Student: The target is the kyphoscoliosis peptidase of the sea slug Plakobranchus ocellatus, perhaps only one domain of it, and its sequence is: MQRSQEDLEEQVKVSYGDFCELRSLKHPPQAVKELFLALLLLLGEPVHKATDWRRRLRLLKTSKRDGVLQRMVELNVRHIDLGTALKAKDALKPFTVEIMRNVSAAAASFFLWACAMIEAVELQAADGK
The binder is a minibinder of 63 residues, and its starting sequence is: MSRRERRERDRREIREIRRELERRMTAGGYSPRIIAAILDKVFGHSTLAEARFLARLLRNLVQ

Here is the predicted structure of the unmutated complex.
């Protein structure tokens, strides 16, 4: 890691602008809705208090210092509750990375990140830790 | 550089990224079986751009 969240955005091919475009969709496809639900769950956000798309968008703040990318980098997989990870898995179960790529490169990258976090939580639970 | 040559360079870089994550996860105490399961799931179908993004975001697995 060389620098701040701005440098992370510049060094990866996934544009932070592409993520912001997903947020601006007036009629997001179900794949985007479920992806954002899984992201919120894994990040520990109170999704039960935000039952519609617009309220869930506000939970995913995009400021440079408290932005979603920095929160994903700082997430400790050992602190994610297994039940929460399984809810995120259920939300993503109908989709593939190929479906997410057809939506956008940002969607595909966040989908893979979410899948990795879910797998790590499940494997740690299986080890009894 | 031809399209084939670019794809081969991309695959090589993805393999290098995966090996670095394997080393870090091993140092973090993950067993080889768990490491393989996670990284196969993530890198089995990734593009180079996705692999680069994931390498920077998956560092919490080594804590």
């Amino acid at each position: 890691m060389q620098r701040s969240q701005e440098d992370l955005e510049e060094q990866v091919k996934v544009s932070y602008g592409d993520f912001c475009e997903l947020r601006s969709l007036k009629h997001p496809p179900q794949a985007v809705k479920e992806l954002f639900l899984a992201l919120l769950l894994l990040l520990g956000e109170p999704v039960h208090k935000a039952t519609d798309w617009r309220r869930r968008l506000r939970l995913l703040k995009t400021s440079k210092r408290d932005g979603v990318l920095q929160r994903m980098v700082e997430l400790n997989v050992r602190h994610i509750d297994l039940g929460t990870a399984l809810k995120a898995k259920d939300a993503l179960k109908p989709f593939t990375v190929e479906i997410m790529r057809n939506v956008s490169a940002a969607a595909a990258s966040f989908f893979l990140w979410a899948c990795a976090m879910i797998e790590a939580v499940e494997l740690q639970a299986a080890d009894g830790k | 550089m031809s399209r084939r040559e670019r794809r081969e360079r991309d695959r090589r870089e993805i393999r290098e990224i995966r090996r670095e994550l394997e080393r870090r996860m091993t140092a973090g105490g993950y067993s080889p079986r768990i490491i393989a399961a996670i990284l196969d799931k993530v890198f089995g179908h990734s593009t180079l751009a996705e692999a680069r993004f994931l390498a920077r975001l998956l560092r919490n697995l080594v804590q």

Tutor: Structures and outcomes alike are computed, resting on a model's own rating of the interface, and none of them has been measured.

Student: The first candidate carries the mutation phenylalanine 53 to tyrosine. The binder's Phe53, in helix 3, packs against the target's Val12, Leu69, Ser109 and Phe110. Compared with the starting design, which is the best design so far, does this version have improved binding to the target?

Tutor: No, binding is predicted to decline, so the starting design remains the best. The model can't place Tyr53 with any certainty. The likely reason is polarity: tyrosine brings a hydroxyl group to a mostly greasy part of the target.

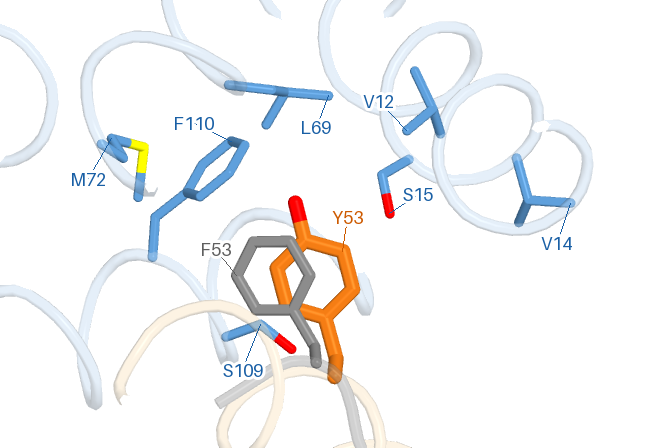
Phenylalanine 53 to tyrosine, with the old side chain in gray, the new one in orange and target residues, including Val12, Leu69, Ser109 and Phe110, in blue. Here and below, any dashes link polar atoms that lie close in one sampled model; only those that persist from model to model count as bonds in the text.

Student: Next is lysine 41 to aspartate. Lys41 sits in helix 2 and lies against the target's Glu119. Is this mutation likely to make the binder stickier toward the target?

Tutor: No, it is predicted to be less sticky, and the starting design is kept. Asp41 puts a negative charge close to Glu119, which is also negative, and repulsion between them probably costs binding. Elsewhere the binder's Arg56 gains a salt bridge with the target's Glu9, but that doesn't rescue the candidate.

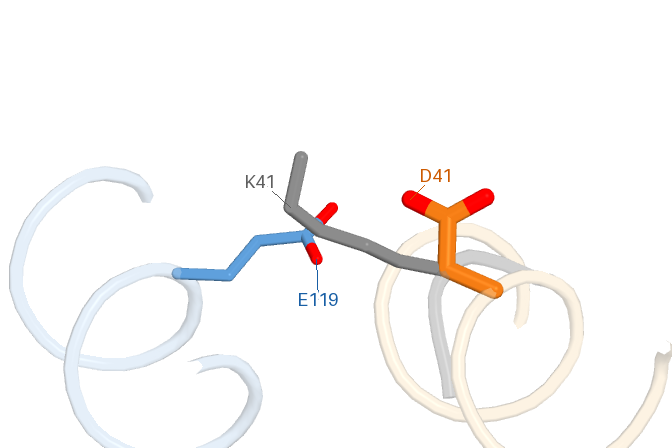
Lysine 41 to aspartate, beside the target's Glu119.

Student: Now two mutations together: tyrosine 30 to glutamine and valine 42 to proline. Tyr30, in a loop, hydrogen-bonds to the target's Gln124, and Val42, in helix 2, packs against Ala116. Tell me plainly whether the pair helps or harms the binder's binding.

Tutor: Neither, really; predicted binding is about the same, and the starting design stays in place. Gln30 loses the contact with Gln124, while Pro42 rests on the target's Leu112 instead of Ala116. The binder's Thr47 also comes to lie against Arg101. These losses and gains may offset each other, but the pair can't show what either mutation does alone.

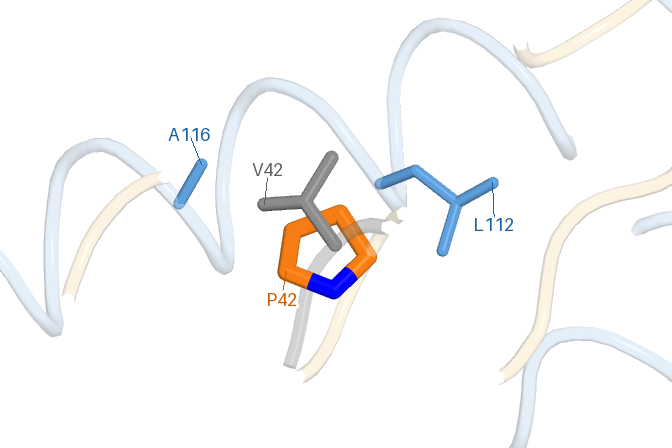
Valine 42 to proline, with the target's Leu112 and Ala116.

Student: The next candidate has arginine 52 to isoleucine. Arg52 is in helix 3 and has no lasting contact with the target. Does binding survive this mutation intact?

Tutor: Yes, intact in the model, though no better, so nothing is carried forward. Ile52 packs against the target's Leu8 and Gln11, and the binder's Leu57 now reaches Phe110. Against that, Glu50 loses its packing on Leu112, so the new greasy contact is perhaps paid for nearby.

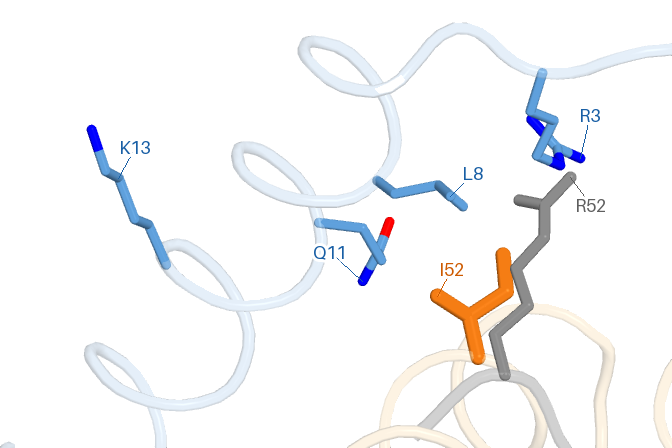
Arginine 52 to isoleucine, with target residues including Leu8 and Gln11.

Student: Then leucine 54 to isoleucine together with arginine 59 to leucine, both in helix 3. Leu54 packs against the target's Leu112 and Trp113, while Arg59 has no stable contact. What verdict would you give the pair for binding the target?

Tutor: Unfavourable; predicted binding goes down, and the starting design is still the best. Ile54 keeps Leu112 and picks up Ser109 but loses Trp113, and Leu59 finds no target partner. The lost contact with Trp113 may matter, although the two mutations can't be separated here.

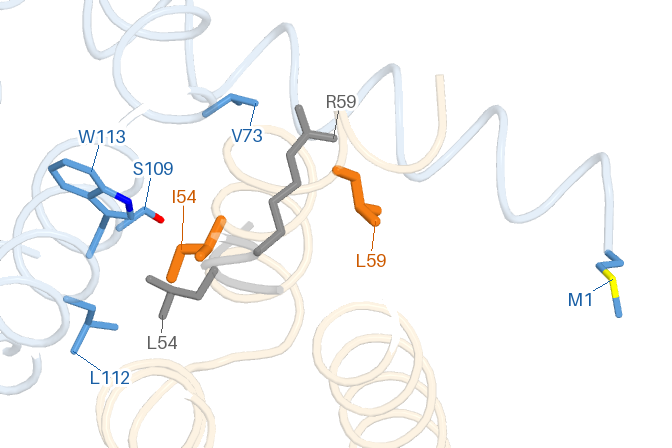
Leucine 54 to isoleucine and arginine 59 to leucine, with target residues including Ser109, Leu112 and Trp113.

Student: Position 54 comes up again, this time as leucine 54 to tyrosine alone. The old residue is the same Leu54, against Leu112 and Trp113 of the target. When compared with the best design so far, is binding improved?

Tutor: No, binding is predicted to fall sharply, and the starting design stands. The model finds no dependable position for Tyr54. Tyrosine is bulkier than leucine and carries a polar group, so it probably suits this greasy spot poorly.

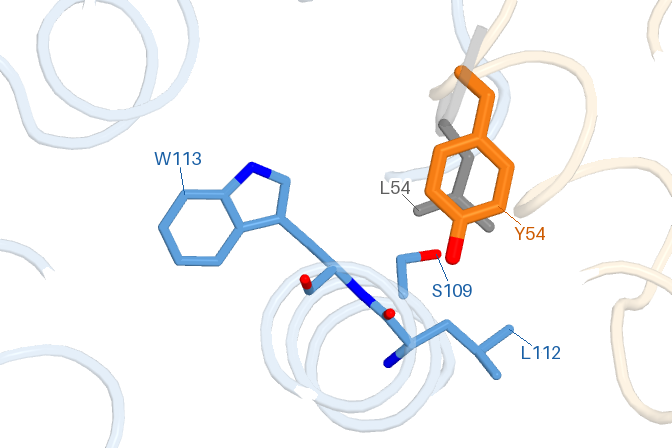
Leucine 54 to tyrosine, laid onto the earlier design's pose, with the target's Ser109, Leu112 and Trp113.

Student: Back at position 52, the mutation is arginine 52 to tyrosine, where the arginine has no lasting target contact. Is it likely to make the binder stickier toward the target?

Tutor: No, predicted stickiness is roughly unchanged, and the starting design is retained. Tyr52 packs against the target's Leu8. The binder's Leu48 also reaches Leu8, and Tyr30 gains Val77 and Arg78, but Glu50 again loses Leu112. As with isoleucine, new contacts around this position don't add up to a predicted gain.

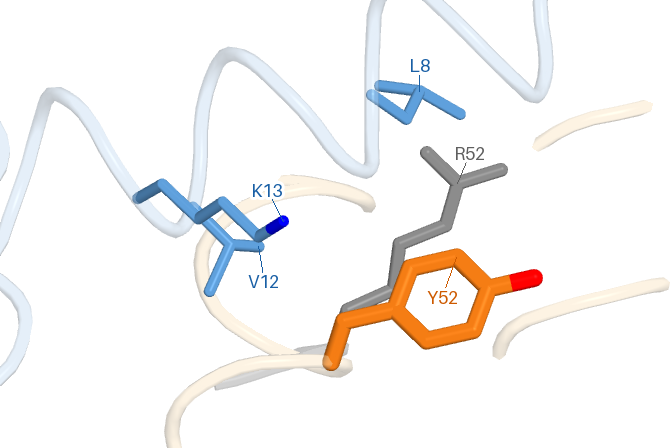
Arginine 52 to tyrosine, with the target's Leu8, Val12 and Lys13.

Student: Next, leucine 54 to phenylalanine, again replacing the side chain that packs on the target's Leu112 and Trp113. Tell me plainly whether it helps or harms the binder's binding.

Tutor: It harms it, by the model's estimate, so Leu54 stays. Where Phe54 would sit is unclear. Phenylalanine is as greasy as this spot could ask for, so its larger size is the likelier problem.

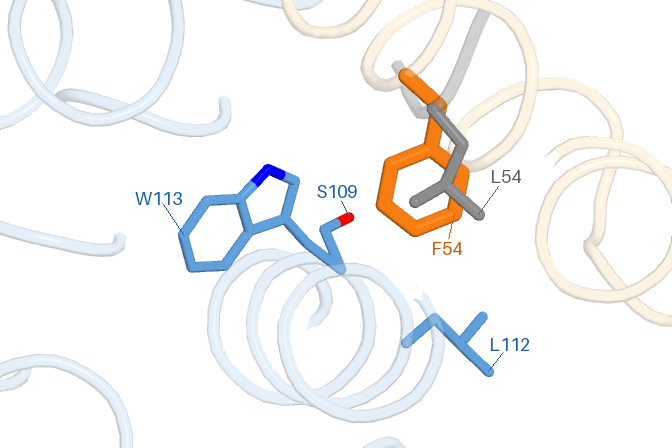
Leucine 54 to phenylalanine, with the target's Ser109, Leu112 and Trp113.

Student: And in the other direction, leucine 54 to alanine, a much smaller side chain in place of the one touching Leu112 and Trp113. Does binding survive this mutation intact?

Tutor: No, it is predicted to weaken, and the starting design remains the one to beat. Ala54 keeps no stable contact with the target. It is probably too short to fill the space that leucine occupies beside Leu112 and Trp113.

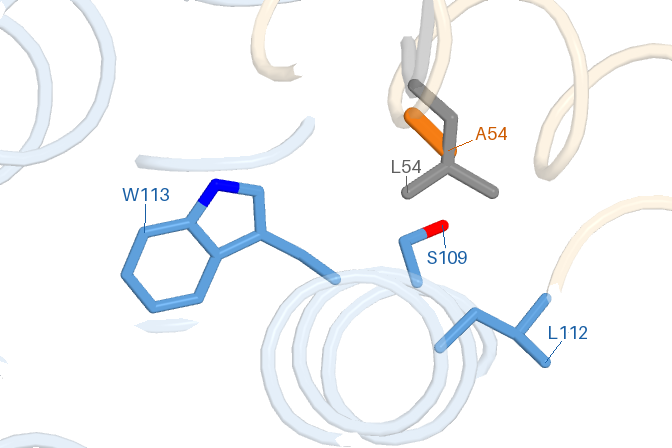
Leucine 54 to alanine, with the target's Ser109, Leu112 and Trp113.

Student: The next candidate joins isoleucine 38 to lysine with arginine 59 to leucine. Ile38, in helix 2, packs on the target's Glu119 and Ala120; Arg59 has no stable partner. What verdict would you give for binding the target?

Tutor: Unfavourable; predicted binding goes down by a large margin, and neither mutation is kept. Neither new side chain has a position the model is sure of. Lysine's charge may fit badly where isoleucine packed, even with the acidic Glu119 nearby, but the pairing leaves the blame unassigned.

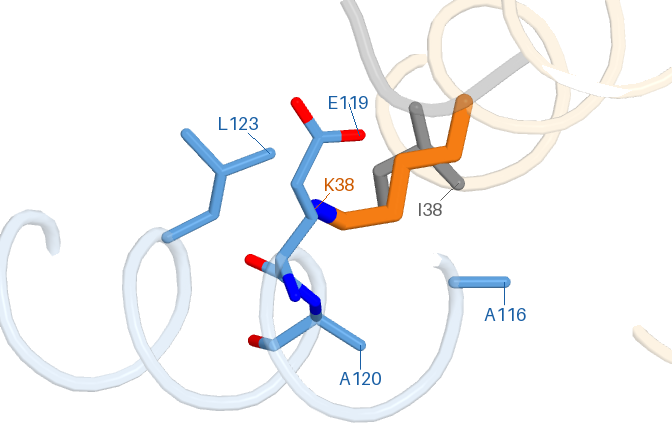
Isoleucine 38 to lysine, with the target's Ala116, Glu119, Ala120 and Leu123.

Student: Now phenylalanine 53 to tyrosine returns, joined by leucine 57 to methionine. Phe53 packs on the target's Val12, Leu69, Ser109 and Phe110, and Leu57, also in helix 3, packs on Met72, Val73 and Trp113. Compared with the best design so far, is binding improved?

Tutor: No, binding is predicted to decline, and the starting design holds its place. Tyr53 touches only Ser15 and Ser109, and Met57 keeps Met72 and Val73 but loses Trp113. Tyrosine 53 also lowers predicted binding by itself, so it probably contributes here; what methionine adds is unknown.

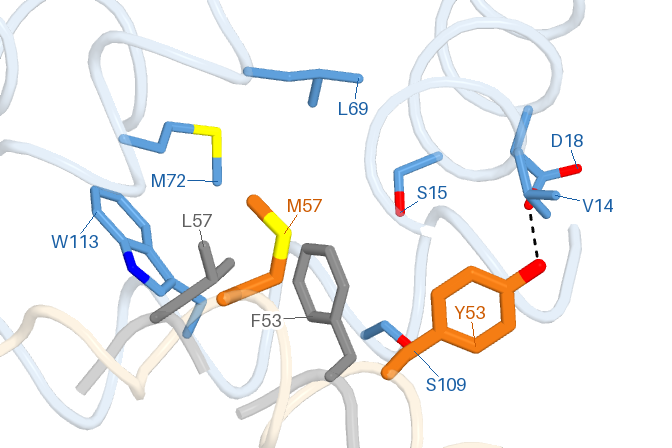
Phenylalanine 53 to tyrosine and leucine 57 to methionine, with target residues including Ser15, Met72, Val73, Ser109 and Trp113.

Student: The next mutation is serine 46 to lysine. Ser46 lies in a loop and only grazes the target's Arg101 and Leu112. Is lysine likely to make the binder stickier toward the target?

Tutor: No, it is predicted to be much less sticky, and Ser46 is kept. The model is unsure where Lys46 goes. Lysine is far longer than serine, and there may be little room for it here.

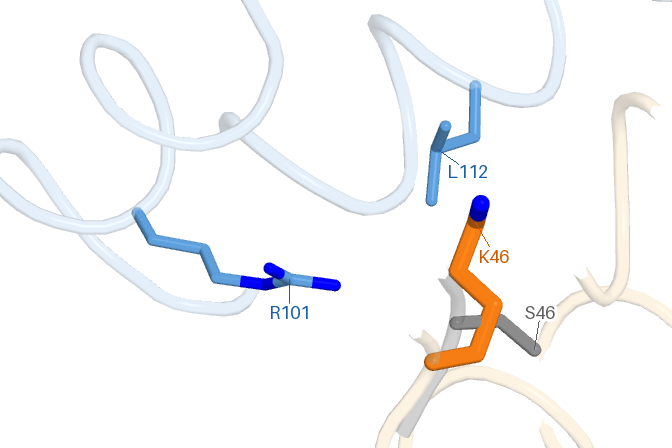
Serine 46 to lysine, with the target's Arg101 and Leu112.

Student: Valine 42 to alanine comes next, as a single mutation. Val42 packs on the target's Ala116. Tell me plainly whether it helps or harms the binder's binding.

Tutor: It helps, and the predicted gain is large, so this candidate becomes the best design so far. Ala42 itself only skims Leu112 and Ala116, while the binder's Lys41 now packs on Ala116. The smaller side chain may let its neighbours settle closer, but these contacts alone hardly account for so large a gain.

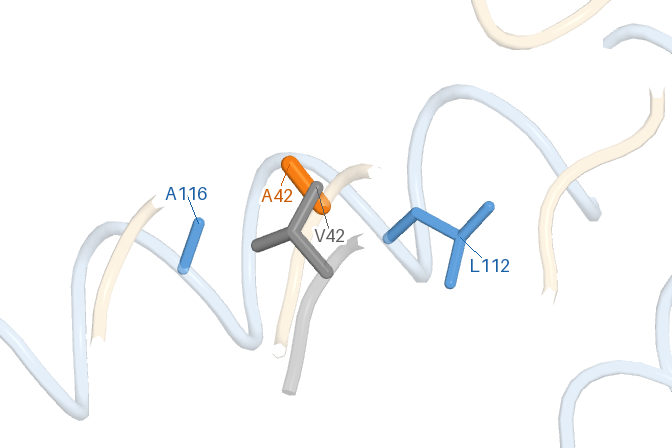
Valine 42 to alanine, with the target's Leu112 and Ala116.

Student: Building on Ala42, the next candidate has arginine 59 to glutamine and valine 62 to alanine. Neither Arg59 nor Val62, which is in a loop near the end of the chain, has a stable target contact. Does binding survive the pair intact?

Tutor: Yes, and it is predicted to improve, so both mutations are carried forward. Gln59 forms a hydrogen bond with the target's Gln5, while Ala62 still touches nothing steadily. The new bond is a plausible source of the gain, but neither mutation is tested alone.

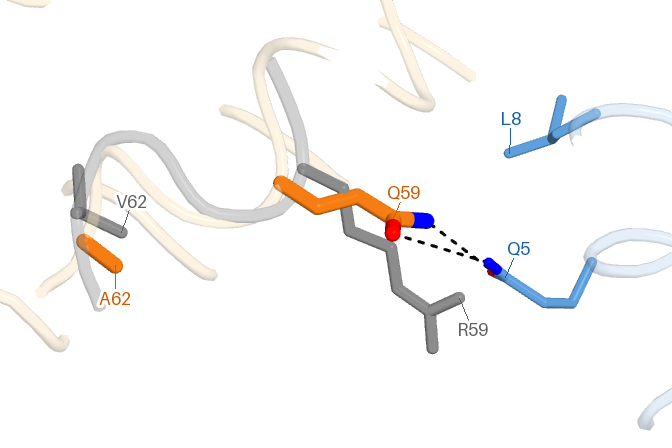
Arginine 59 to glutamine and valine 62 to alanine, with the target's Gln5 and Leu8.

Student: On that design, phenylalanine 53 to glutamine is combined with leucine 54 to tyrosine. Phe53 now packs on the target's Val12, Ser15, Ser109 and Phe110, and Leu54 on Leu112 and Trp113. What verdict would you give for binding the target?

Tutor: Unfavourable; predicted binding goes down steeply, and the best design so far is unchanged. Neither Gln53 nor Tyr54 has a reliable modelled position. Tyrosine 54 alone is also predicted to do great harm, so it may explain much of this; glutamine's own share can't be read off.

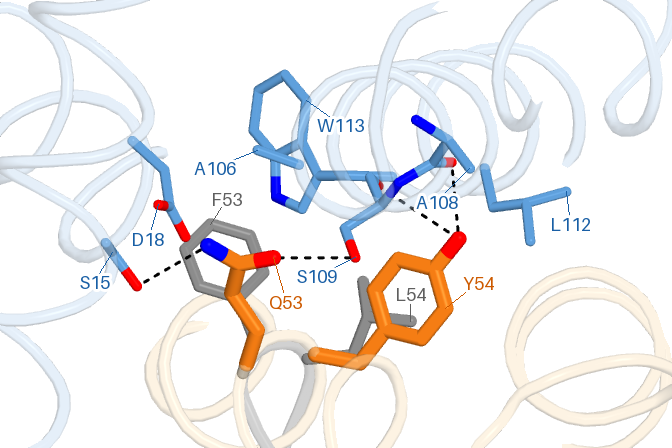
Phenylalanine 53 to glutamine and leucine 54 to tyrosine, with target residues including Ser15, Ser109, Leu112 and Trp113.

Student: Next is glutamate 50 to alanine. Glu50, in helix 3, forms a salt bridge with the target's Arg101 and packs on Ser109 and Leu112. Compared with the best design so far, is binding improved?

Tutor: No, binding is predicted to decline, and Glu50 stays. Ala50 keeps only the contact with Ser109. Losing the negative charge that pairs with Arg101 is the likely cost.

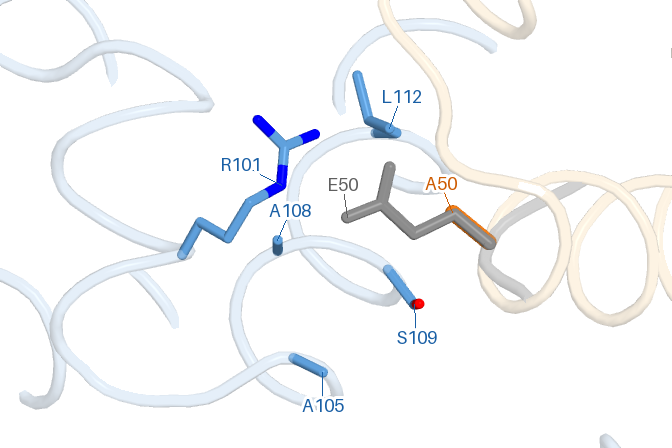
Glutamate 50 to alanine, with target residues including Arg101, Ser109 and Leu112.

Student: Now tyrosine 30 to leucine. In the best design so far, Tyr30 makes only light contact with the target's Val77, Arg78 and Gln124. Is leucine likely to make the binder stickier toward the target?

Tutor: Yes, it is predicted to be stickier, and Leu30 joins the best design so far. Yet Leu30 makes just a faint contact with Gln124, fewer than tyrosine had, so the contacts don't explain the gain.

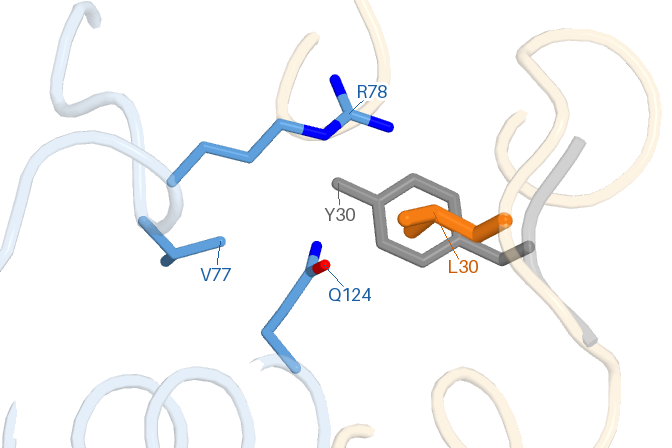
Tyrosine 30 to leucine, with the target's Val77, Arg78 and Gln124.

Student: The next mutation is leucine 57 to serine, replacing a side chain that packs on the target's Met72, Val73 and Trp113. Tell me plainly whether it helps or harms the binder's binding.

Tutor: Neither, really; the prediction is about level, and Leu57 is kept. Ser57 still packs on Trp113, and its backbone hydrogen-bonds to that residue. Phe53 picks up Met72 and Arg56 picks up Val73, which may make up for the lost leucine. In helix 2, Lys41 trades Ala116 for Cys115, while Ile34 loses Gln124 and Ala37 loses Glu119.

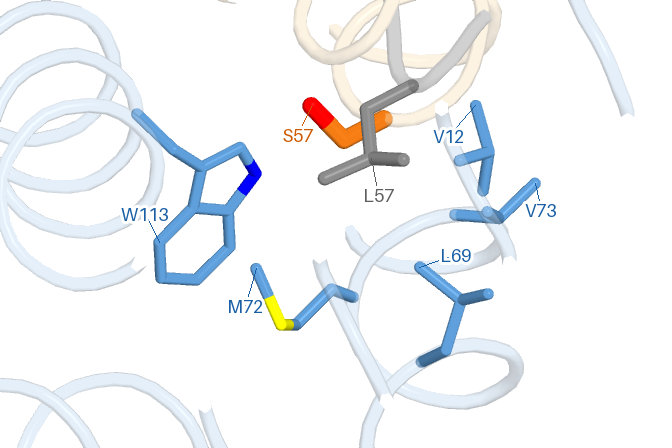
Leucine 57 to serine, with target residues including Met72, Val73 and Trp113.

Student: Then serine 46 to glutamine with glutamine 59 to valine. Ser46 grazes the target's Arg101 and Leu112, and Gln59 hydrogen-bonds to Gln5. Does binding survive the pair intact?

Tutor: No, it is predicted to weaken greatly, and neither mutation is kept. Gln46 grazes the same two residues, but Val59 can't replace the hydrogen bond to Gln5. Glu50 also shifts, packing on Arg101 and Ala105 rather than Ser109 and Leu112. The lost bond may contribute, as may the longer side chain at 46; the pair doesn't separate them.

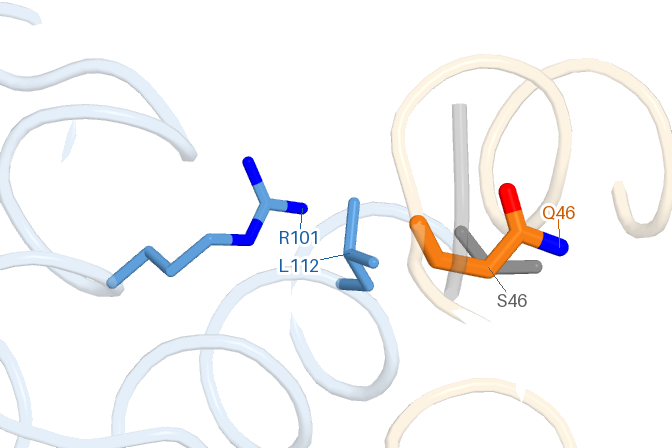
Serine 46 to glutamine, with the target's Arg101 and Leu112.

Student: Which design comes out on top, then?

Tutor: The one with leucine 30, alanine 42, glutamine 59 and alanine 62, predicted to bind far better than the starting design. Its sequence is: MSRRERRERDRREIREIRRELERRMTAGGLSPRIIAAILDKAFGHSTLAEARFLARLLQNLAQ

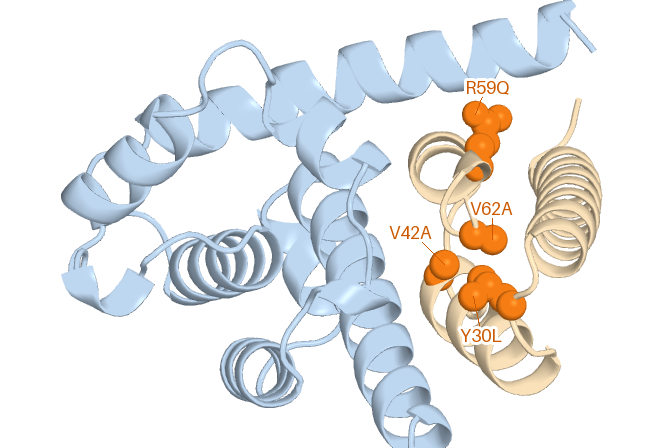
The whole final complex, with the target in pale blue, the binder in pale orange and the side chains that differ from the start as orange spheres.

Student: What does this target want from a binder?

Tutor: The predictions favor a greasy core in helix 3. Position 53 wants phenylalanine, beside the target's Val12, Leu69 and Phe110, and even tyrosine's added hydroxyl is costly. Position 54 wants leucine against Leu112 and Trp113: alanine looks too small, phenylalanine and tyrosine too large, and isoleucine did no better in its one paired test.

Charge matters around that core. Position 50 favors glutamate, opposite the target's Arg101, and position 41 should not be acidic, because Glu119 is close by. A greasy residue at 38 seems wise, though lysine there was tested only alongside another mutation.

Small side chains suit two places. Alanine at 42 brings a large predicted gain, and serine at 46 is best left alone: lysine is very harmful, and glutamine fared badly in a pair. Glutamine at 59, bonded to Gln5, looks useful, but it was only gained or lost together with another change. Leucine at 30 is favored over tyrosine for reasons the contacts don't reveal.

Other positions are more forgiving. Arginine 52 can become isoleucine or tyrosine, and leucine 57 can become serine, with little predicted change. So extra contacts are no guarantee of better binding; what the predictions punish most clearly is a poor fit at 53 or 54, a lost charge pair at 50, or a long side chain such as lysine at 46.